# Nanobody variants against a Trichinellida polysaccharide biosynthesis domain-containing protein

Target sequence: MVEELSNEIEKLSEAFGNDMSIENAWAMTTYDNCQLHMDILSSCNPKYLRLSRCDDEIYNTFREQFPDLKVDVVDEFDLKTEEMKEKWRNFAEHFKDKVSDYNFGTLLRSDSDGVYDSANTFLVPKIQFLAIEIARNRENCNQKFCCS

Starting nanobody (VHH) sequence: EVQLVESGGGLVQPGGSLRLSCAASGFSLSDSYEIHWVRRAPGKGEELVAHIDTYDGSTYYADSVKGRFTISADISKNTAYLQMNSLRVEDTAVYYCARALIYDSPFLFWATISHWGQGTLVTVSS

Here is the predicted structure of the unmutated complex.
Amino acid sequence: MVEELSNEIEKLSEAFGNDMSIENAWAMTTYDNCQLHMDILSSCNPKYLRLSRCDDEIYNTFREQFPDLKVDVVDEFDLKTEEMKEKWRNFAEHFKDKVSDYNFGTLLRSDSDGVYDSANTFLVPKIQFLAIEIARNRENCNQKFCCS
Amino acid sequence: EVQLVESGGGLVQPGGSLRLSCAASGFSLSDSYEIHWVRRAPGKGEELVAHIDTYDGSTYYADSVKGRFTISADISKNTAYLQMNSLRVEDTAVYYCARALIYDSPFLFWATISHWGQGTLVTVSS
């Protein structure tokens, strides 16, 4: 589990080119955030979990623009069609002044019932992570991890 | 020991007002926490009603209560309040006060409930 996630993070960190200090900072932060996210999901009721200061606006805008997008299992390729890229660009522009580092790369689990590992993980912009994970919390896709 | 004690519930007619109090002990509202009001109606799930960040005063309200309810905190009394105006029968519920822990960094924010009070019943009926 930890080895598999570390390997995936190392692979993705190569996207930052040859700057070792930036590459290392991104990898350390990303690993810590994935661990924190899984710890949070296993220790609290996701129904009460907020991931931003504007979760309500993010969620309402998300479901207005993506009413039928399934969030329990998200296929990376379905998010990257030309139509979906345009919709996600418009969504992200709405939040560029409301979510700090909105476009910064982070990791999303494909299957919300799974953990972060190399088979269940892909790179997304932070705003896309927030939209999907907030929806997972509100639509009961993250309930497997809580003690209820 | 962290404790939250709600008070101020009762029977009130539709259109009336009620003020709930949440007395905190074992921690200080002057530190950075959120205080939440959550309600549970008979036969229904839990609904987040409002929360307030005790450090910067920022608030959130559910759409169902916006414009009618006001959350506040009095740091000197270590107490949070929910002022409920224009009450409706649908507001009938047990109201719980809860403390949330906040994690806030440049890359990650989260908040979640760590402790619950025992609740106070609000009944809106003629």
């Amino acid at each position: 589990m930890v080895e598999e996630l570390s390997n995936e993070i190392e692979k993705l960190s190569e996207a930052f080119g040859n700057d070792m200090s930036i590459e290392n900072a991104w990898a350390m932060t990303t690993y810590d955030n994935c661990q924190l996210h899984m710890d949070i999901l296993s220790s609290c009721n996701p129904k009460y979990l907020r991931l931003s200061r504007c979760d309500d606006e993010i969620y309402n805008t998300f479901r207005e623009q993506f009413p039928d997008l399934k969030v329990d299992v998200v296929d990376e390729f379905d998010l990257k069609t030309e139509e979906m890229k345009e919709k996600w660009r418009n969504f992200a522009e709405h939040f560029k002044d409301k979510v700090s580092d909105y476009n910064f790369g982070t990791l999303l689990r494909s299957d919300s019932d799974g953990v972060y590992d190399s088979a269940n993980t892909f790179l997304v912009p932070k705003i896309q992570f927030l939209a999907i994970e907030i929806a997972r919390n509100r639509e009961n896709c993250n309930q497997k991890f809580c003690c209820s | 020991e962290v404790q939250l004690v709600e008070s101020g519930g009762g029977l009130v007619q539709p259109g009336g007002s009620l003020r709930l109090s949440c007395a905190a002990s074992g921690f200080s509202l002057s530190d950075s926490y959120e205080i939440h009001w959550v309600r549970r109606a008979p036969g229904k799930g839990e609904e987040l009603v409002a929360h307030i960040d005790t450090y910067d005063g920022s608030t959130y309200y559910a759409d169902s209560v916006k414009g009618r309810f006001t959350i506040s905190a009095d740091i000197s009394k270590n107490t949070a309040y929910l002022q409920m105006n224009s009450l409706r029968v649908e507001d009938t519920a047990v109201y719980y006060c809860a403390r949330a822990l906040i994690y806030d960094s440049p890359f990650l924010f989260w908040a979640t409930i760590s402790h619950w009070g025992q609740g106070t019943l609000v009944t809106v009926s003629s």

The target was a polysaccharide biosynthesis domain-containing protein from Trichinellida, or possibly one domain of it. The site combined a target loop, Cys44 to Arg53, with a helical face bearing Asn33, Leu36 and Ile40, and extended to Phe104. The binder met it mainly through CDR3, with CDR1, CDR2 and the framework also touching the loop.

All structures and binding outcomes here were computational predictions, and none was measured. Residues were numbered sequentially along each chain, without an antibody numbering scheme. Each variant was made from, and compared with, the best design so far, called the incumbent.

## 1. p.Trp110Gly

The CDR3 mutation p.Trp110Gly was predicted to be harmful. The binder's tryptophan had rested against target Ile40, and with glycine the complex could not be modelled confidently. Removing the whole side chain probably uncovered a hydrophobic patch and loosened the loop. The starting design remained the incumbent.

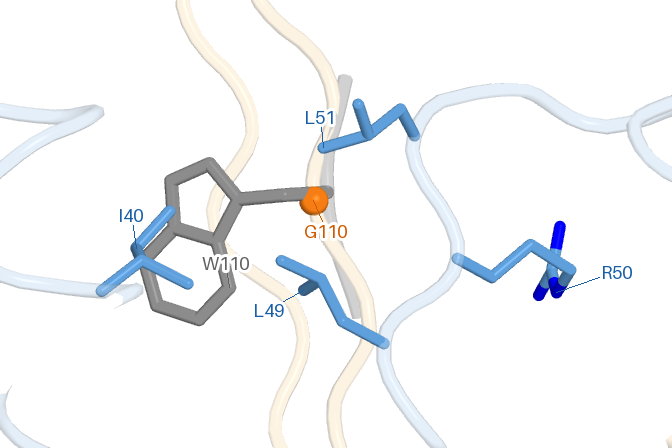
The p.Trp110Gly site with target Ile40, Leu49 and Leu51, showing the old side chain in gray, the new one in orange and target residues in blue. In every panel, a dashed line is a polar contact in that particular model; only those that persist from model to model count as bonds in the text.

## 2. p.Ala111Tyr

Predicted binding was weaker with p.Ala111Tyr, which was dropped. In CDR3, Ala111 had formed a backbone-to-backbone hydrogen bond with target Arg50. The variant had no reliable pose, but such a close approach of main chains may have left little room for an aromatic ring.

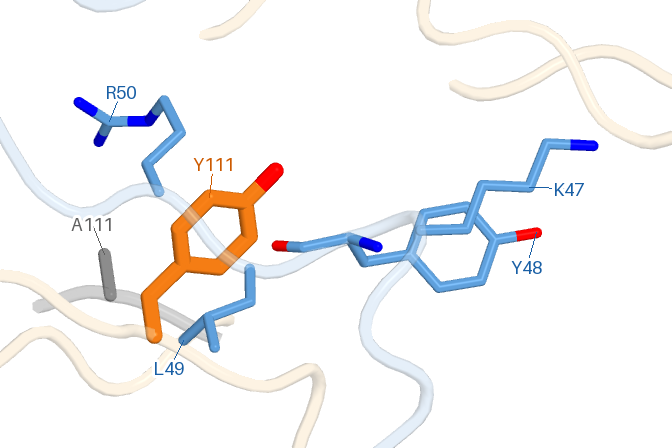
The p.Ala111Tyr variant laid onto the earlier design's pose, beside target Lys47, Tyr48, Leu49 and Arg50.

## 3. p.Phe109Val

The predicted effect of p.Phe109Val, also in CDR3, was negative. Phenylalanine had lain along target Arg50, Leu51, Ser52 and Arg53, a stretch that a short, branched valine probably could not span. The variant's placement was uncertain, and the starting design was retained.

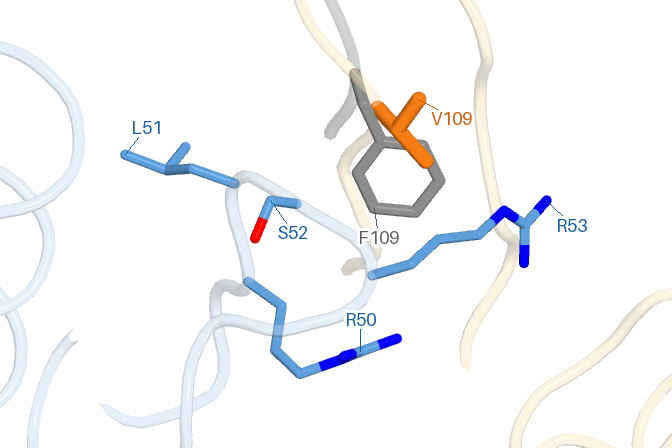
Close-up of p.Phe109Val with target Arg50, Leu51, Ser52 and Arg53.

## 4. p.Leu108Phe

The mutation p.Leu108Phe was predicted to boost binding. Leucine at this CDR3 position had touched target Asn33 and Leu36, whereas phenylalanine met Thr29, Asn33 and Thr106. Nearby, binder Phe107 gained a backbone hydrogen bond to target Lys126, and binder Trp110 gained packing and a hydrogen bond with target Asn33.

The larger, flatter ring may therefore have helped both by bridging separate parts of the target and by seating its neighbors. This variant became the incumbent.

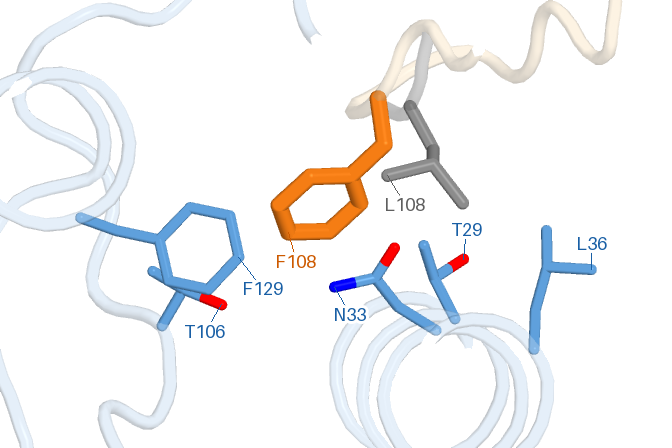
Close-up of p.Leu108Phe among target Thr29, Asn33, Leu36 and Thr106.

## 5. p.Trp110Val

The p.Trp110Val variant was computed to be unfavorable and was set aside. In the incumbent, binder Trp110 hydrogen-bonded to target Asn33 and nestled among Leu36, His37, Ile40, Leu49, Leu51 and Phe129. No dependable pose emerged with valine, which was hydrophobic but presumably too small, and offered no side-chain hydrogen bond donor.

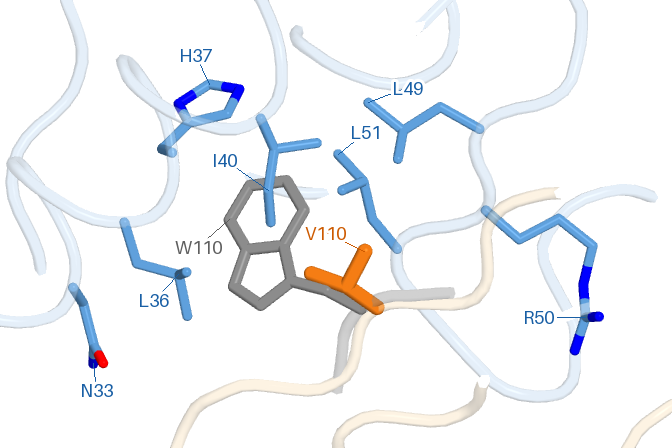
The p.Trp110Val site with target Asn33, Leu36, His37, Ile40, Leu49 and Leu51.

## 6. p.Ala111Tyr

Repeated on the incumbent carrying Phe108, p.Ala111Tyr was predicted to diminish binding sharply. Alanine had both packed against target Arg50 and shared a backbone hydrogen bond with it. Tyrosine again left the binding geometry unresolved, consistent with crowding at a tight junction. Alanine was kept.

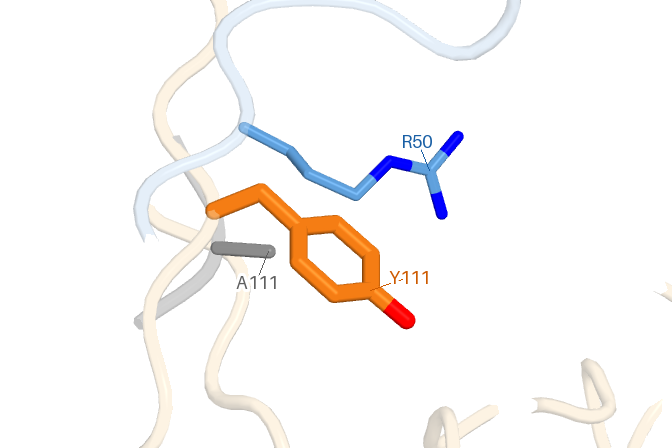
Close-up of p.Ala111Tyr beside target Arg50.

## 7. p.Phe109Leu

Predicted binding was far weaker with p.Phe109Leu. The binder's ring had covered the target loop from Arg50 to Arg53, and the leucine variant could not be placed with confidence. Since leucine preserved the nonpolar character, the loss suggested a need for a broad, flat surface. The incumbent stood.

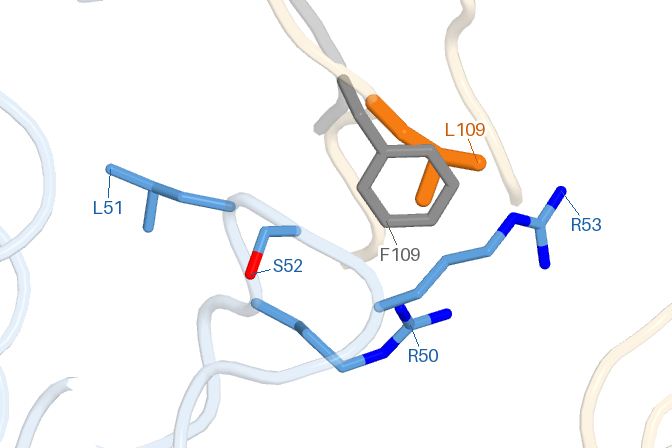
The p.Phe109Leu site along target Arg50 to Arg53.

## 8. p.Phe109Gln

The mutation p.Phe109Gln was predicted to be very harmful and was discarded. There was no trustworthy pose to show what replaced the ring's contacts with target Arg50 to Arg53. Although much of that stretch was polar, a flexible amide apparently could not substitute for aromatic packing.

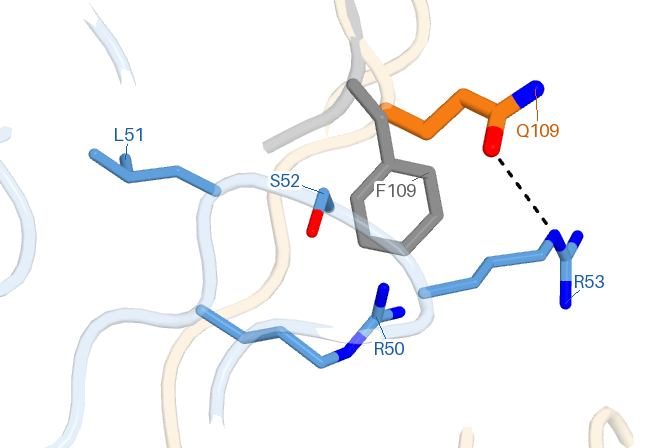
The p.Phe109Gln site with target Arg50, Leu51, Ser52 and Arg53.

## 9. p.Phe107Arg

The predicted effect of p.Phe107Arg in CDR3 was positive. Arginine kept phenylalanine's packing against target Thr29 and Phe104, though the backbone hydrogen bond to Lys126 disappeared. Binder Phe108 traded target Thr29 and Thr106 for Leu36 and His37. Binder Thr112 gained contact with target Leu49, while binder Phe109 lost contact with target Arg50.

These exchanges did not clearly explain the gain. Arginine's long chain could preserve packing, and its charge may have suited nearby target Asp101. The mutation was carried forward with Phe108.

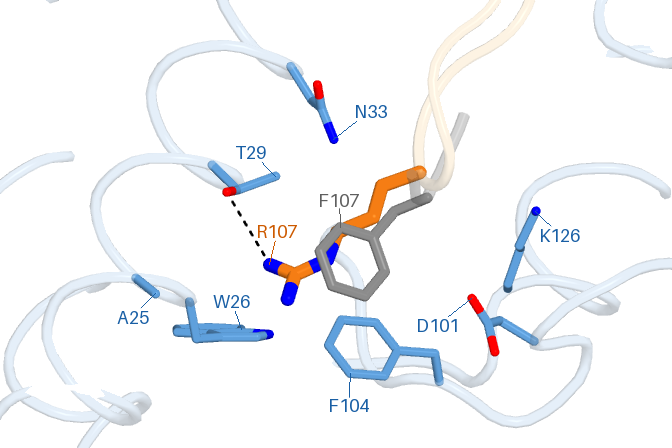
Close-up of p.Phe107Arg with target Thr29, Asp101, Phe104 and Lys126.

## 10. p.Thr112Trp

Predicted binding was far stronger with p.Thr112Trp. This CDR3 threonine had touched target Cys44 and Leu49 and hydrogen-bonded to the backbone of Tyr48. Tryptophan gave up that bond and lay against target Ile40 and Cys44. Binder Arg107 gained the backbone hydrogen bond to target Lys126, and binder Phe108 returned to target Thr29 and Thr106, leaving Leu36, His37 and Phe129.

Covering hydrophobic surface where helix met loop plausibly outweighed the lost polar contact, though the shifts elsewhere may have contributed. The variant became the incumbent.

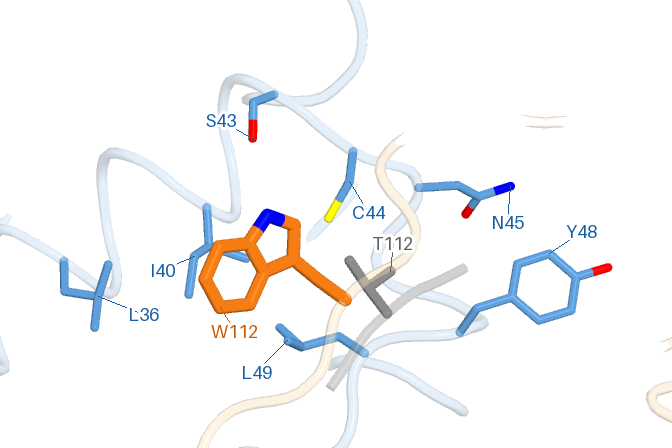
Close-up of p.Thr112Trp with target Ile40, Cys44, Tyr48 and Leu49.

## 11. p.Phe108Leu

The reversion p.Phe108Leu was computed to be unfavorable. Leucine retained target Asn33 but no longer reached Thr29 or Thr106, and binder Trp110 lost its packing and hydrogen bond with target Asn33. A new backbone hydrogen bond from binder Pro106 to target Ser100 apparently did not compensate. Phe108 stayed, its ring seemingly still useful alongside Arg107 and Trp112.

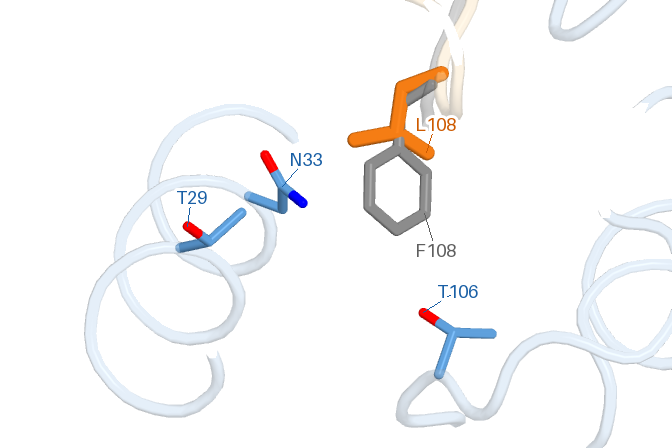
The p.Phe108Leu site with target Thr29, Asn33 and Thr106.

## 12. p.Trp110Leu

The mutation p.Trp110Leu was predicted to diminish binding. Leucine still touched target Leu36, Leu49 and Leu51, but lost His37, Ile40, Phe129 and both interactions with Asn33. Binder Arg107 also lost its bond to target Lys126, and binder Phe108 exchanged target Thr29 and Thr106 for Phe129. Partly filling this pocket seemed to unsettle the adjoining residues, and tryptophan was retained.

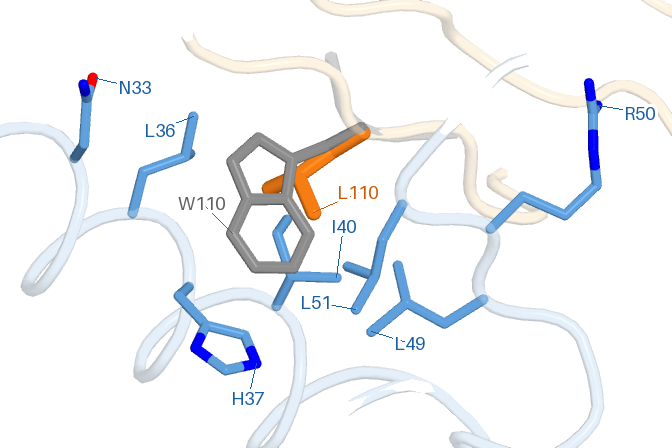
Close-up of p.Trp110Leu among target Asn33, Leu36, His37, Ile40, Leu49 and Leu51.

## 13. p.Glu34Asp

In CDR1, p.Glu34Asp had a strongly negative predicted effect. Both acids formed a salt bridge with target Arg50, and the variant added a contact between binder Leu48 and target Tyr48, so the contacts did not account for the loss. Aspartate, shorter by a methylene, may have held the bridge only in a less favorable geometry. Glutamate was kept.

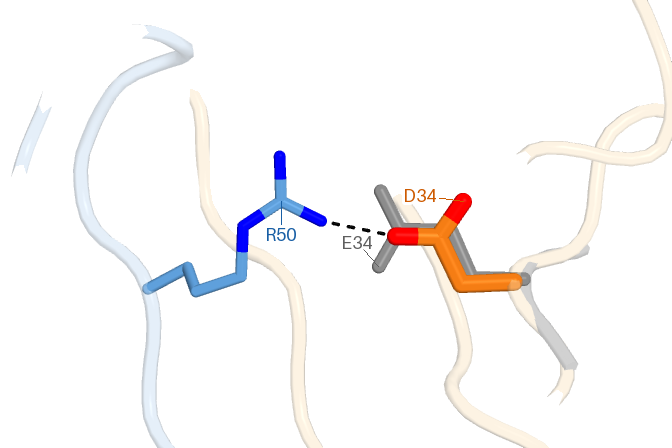
Close-up of p.Glu34Asp with target Arg50.

## 14. p.Phe108Tyr

The mutation p.Phe108Tyr was predicted to be harmless, leaving the variant about level with the incumbent. Tyrosine preserved the ring's contacts with target Thr29, Asn33 and Thr106 and added a hydrogen bond to Thr106. That bond may only have repaid the cost of taking the hydroxyl out of water. The incumbent kept phenylalanine.

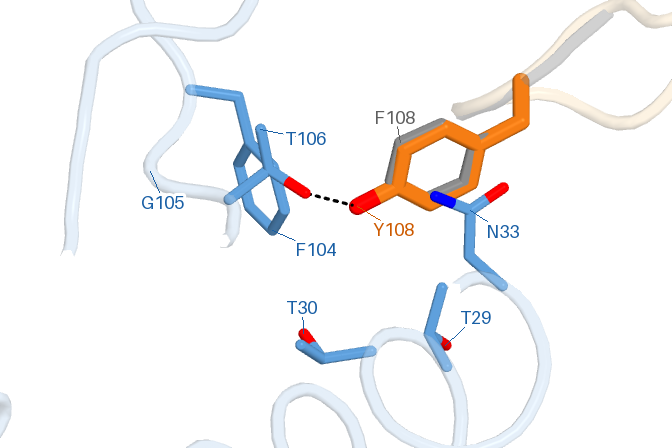
The p.Phe108Tyr site with target Thr29, Asn33, Phe104 and Thr106.

## 15. p.Phe108Gln

With p.Phe108Gln, predicted binding was weaker, and the variant was dropped. Glutamine touched target Asn33 but missed Thr29 and Thr106, while binder Trp110 lost its hydrogen bond and packing with target Asn33. Leucine had behaved similarly, which pointed to the missing ring more than to polarity.

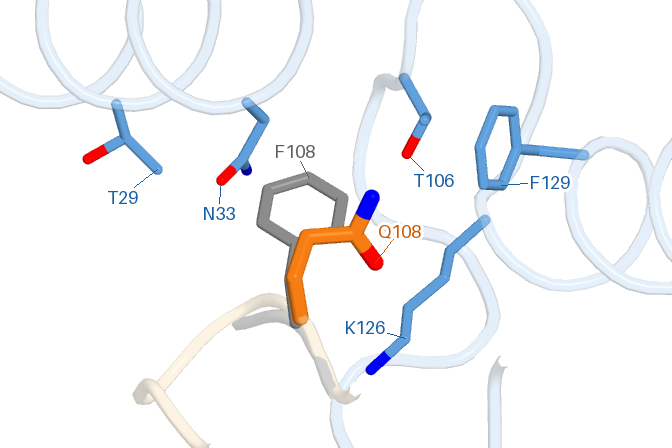
Close-up of p.Phe108Gln beside target Thr29, Asn33 and Thr106.

## 16. p.Leu29Ile

The CDR1 mutation p.Leu29Ile was computed to be unfavorable and was not adopted. Neither residue made a persistent contact with the target, leaving no direct explanation. Branching closer to the backbone might have altered the packing that shaped CDR1.

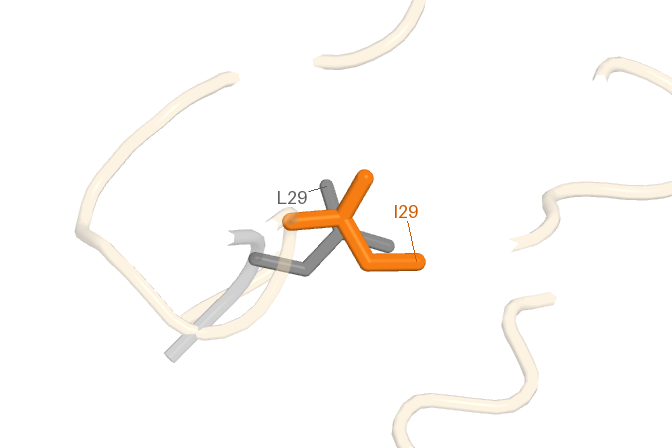
Close-up of p.Leu29Ile, with no target residue near enough to be drawn.

## The final design and what the predictions favored

The best design was variant 10, carrying p.Phe107Arg, p.Leu108Phe and p.Thr112Trp. Its predicted binding was far stronger than that of the starting design, and its interface was modelled confidently.

Final sequence: EVQLVESGGGLVQPGGSLRLSCAASGFSLSDSYEIHWVRRAPGKGEELVAHIDTYDGSTYYADSVKGRFTISADISKNTAYLQMNSLRVEDTAVYYCARALIYDSPRFFWAWISHWGQGTLVTVSS

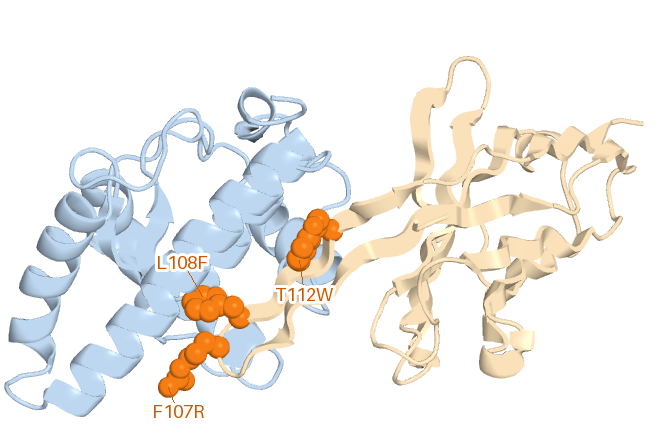
The whole final complex, with the target in pale blue, the binder in pale orange and the side chains that differ from the start as orange spheres.

The predictions favored an aromatic-rich CDR3 spanning the target's helix and loop. Binder position 108 suited phenylalanine or tyrosine against target Thr29, Asn33 and Thr106, and position 109 suited phenylalanine along target Arg50 to Arg53. Tryptophan was preferred at binder 110, in the pocket beside target Asn33, and at binder 112, over target Ile40 and Cys44. Between them, the small Ala111 allowed backbone pairing with target Arg50.

Complementary charges surrounded this core in the final model: binder Arg107 paired with target Asp101, binder Glu34 with target Arg50, and binder Asp53 and Asp104 with target Arg53. Framework residues Val38, Glu46 and Trp116 met target Tyr48, although these, like the two aspartates, were never varied.

The predictions argued against smaller, nonaromatic side chains at binder positions 108 to 110, a bulky ring at 111, and even the conservative changes to aspartate at 34 and isoleucine at 29.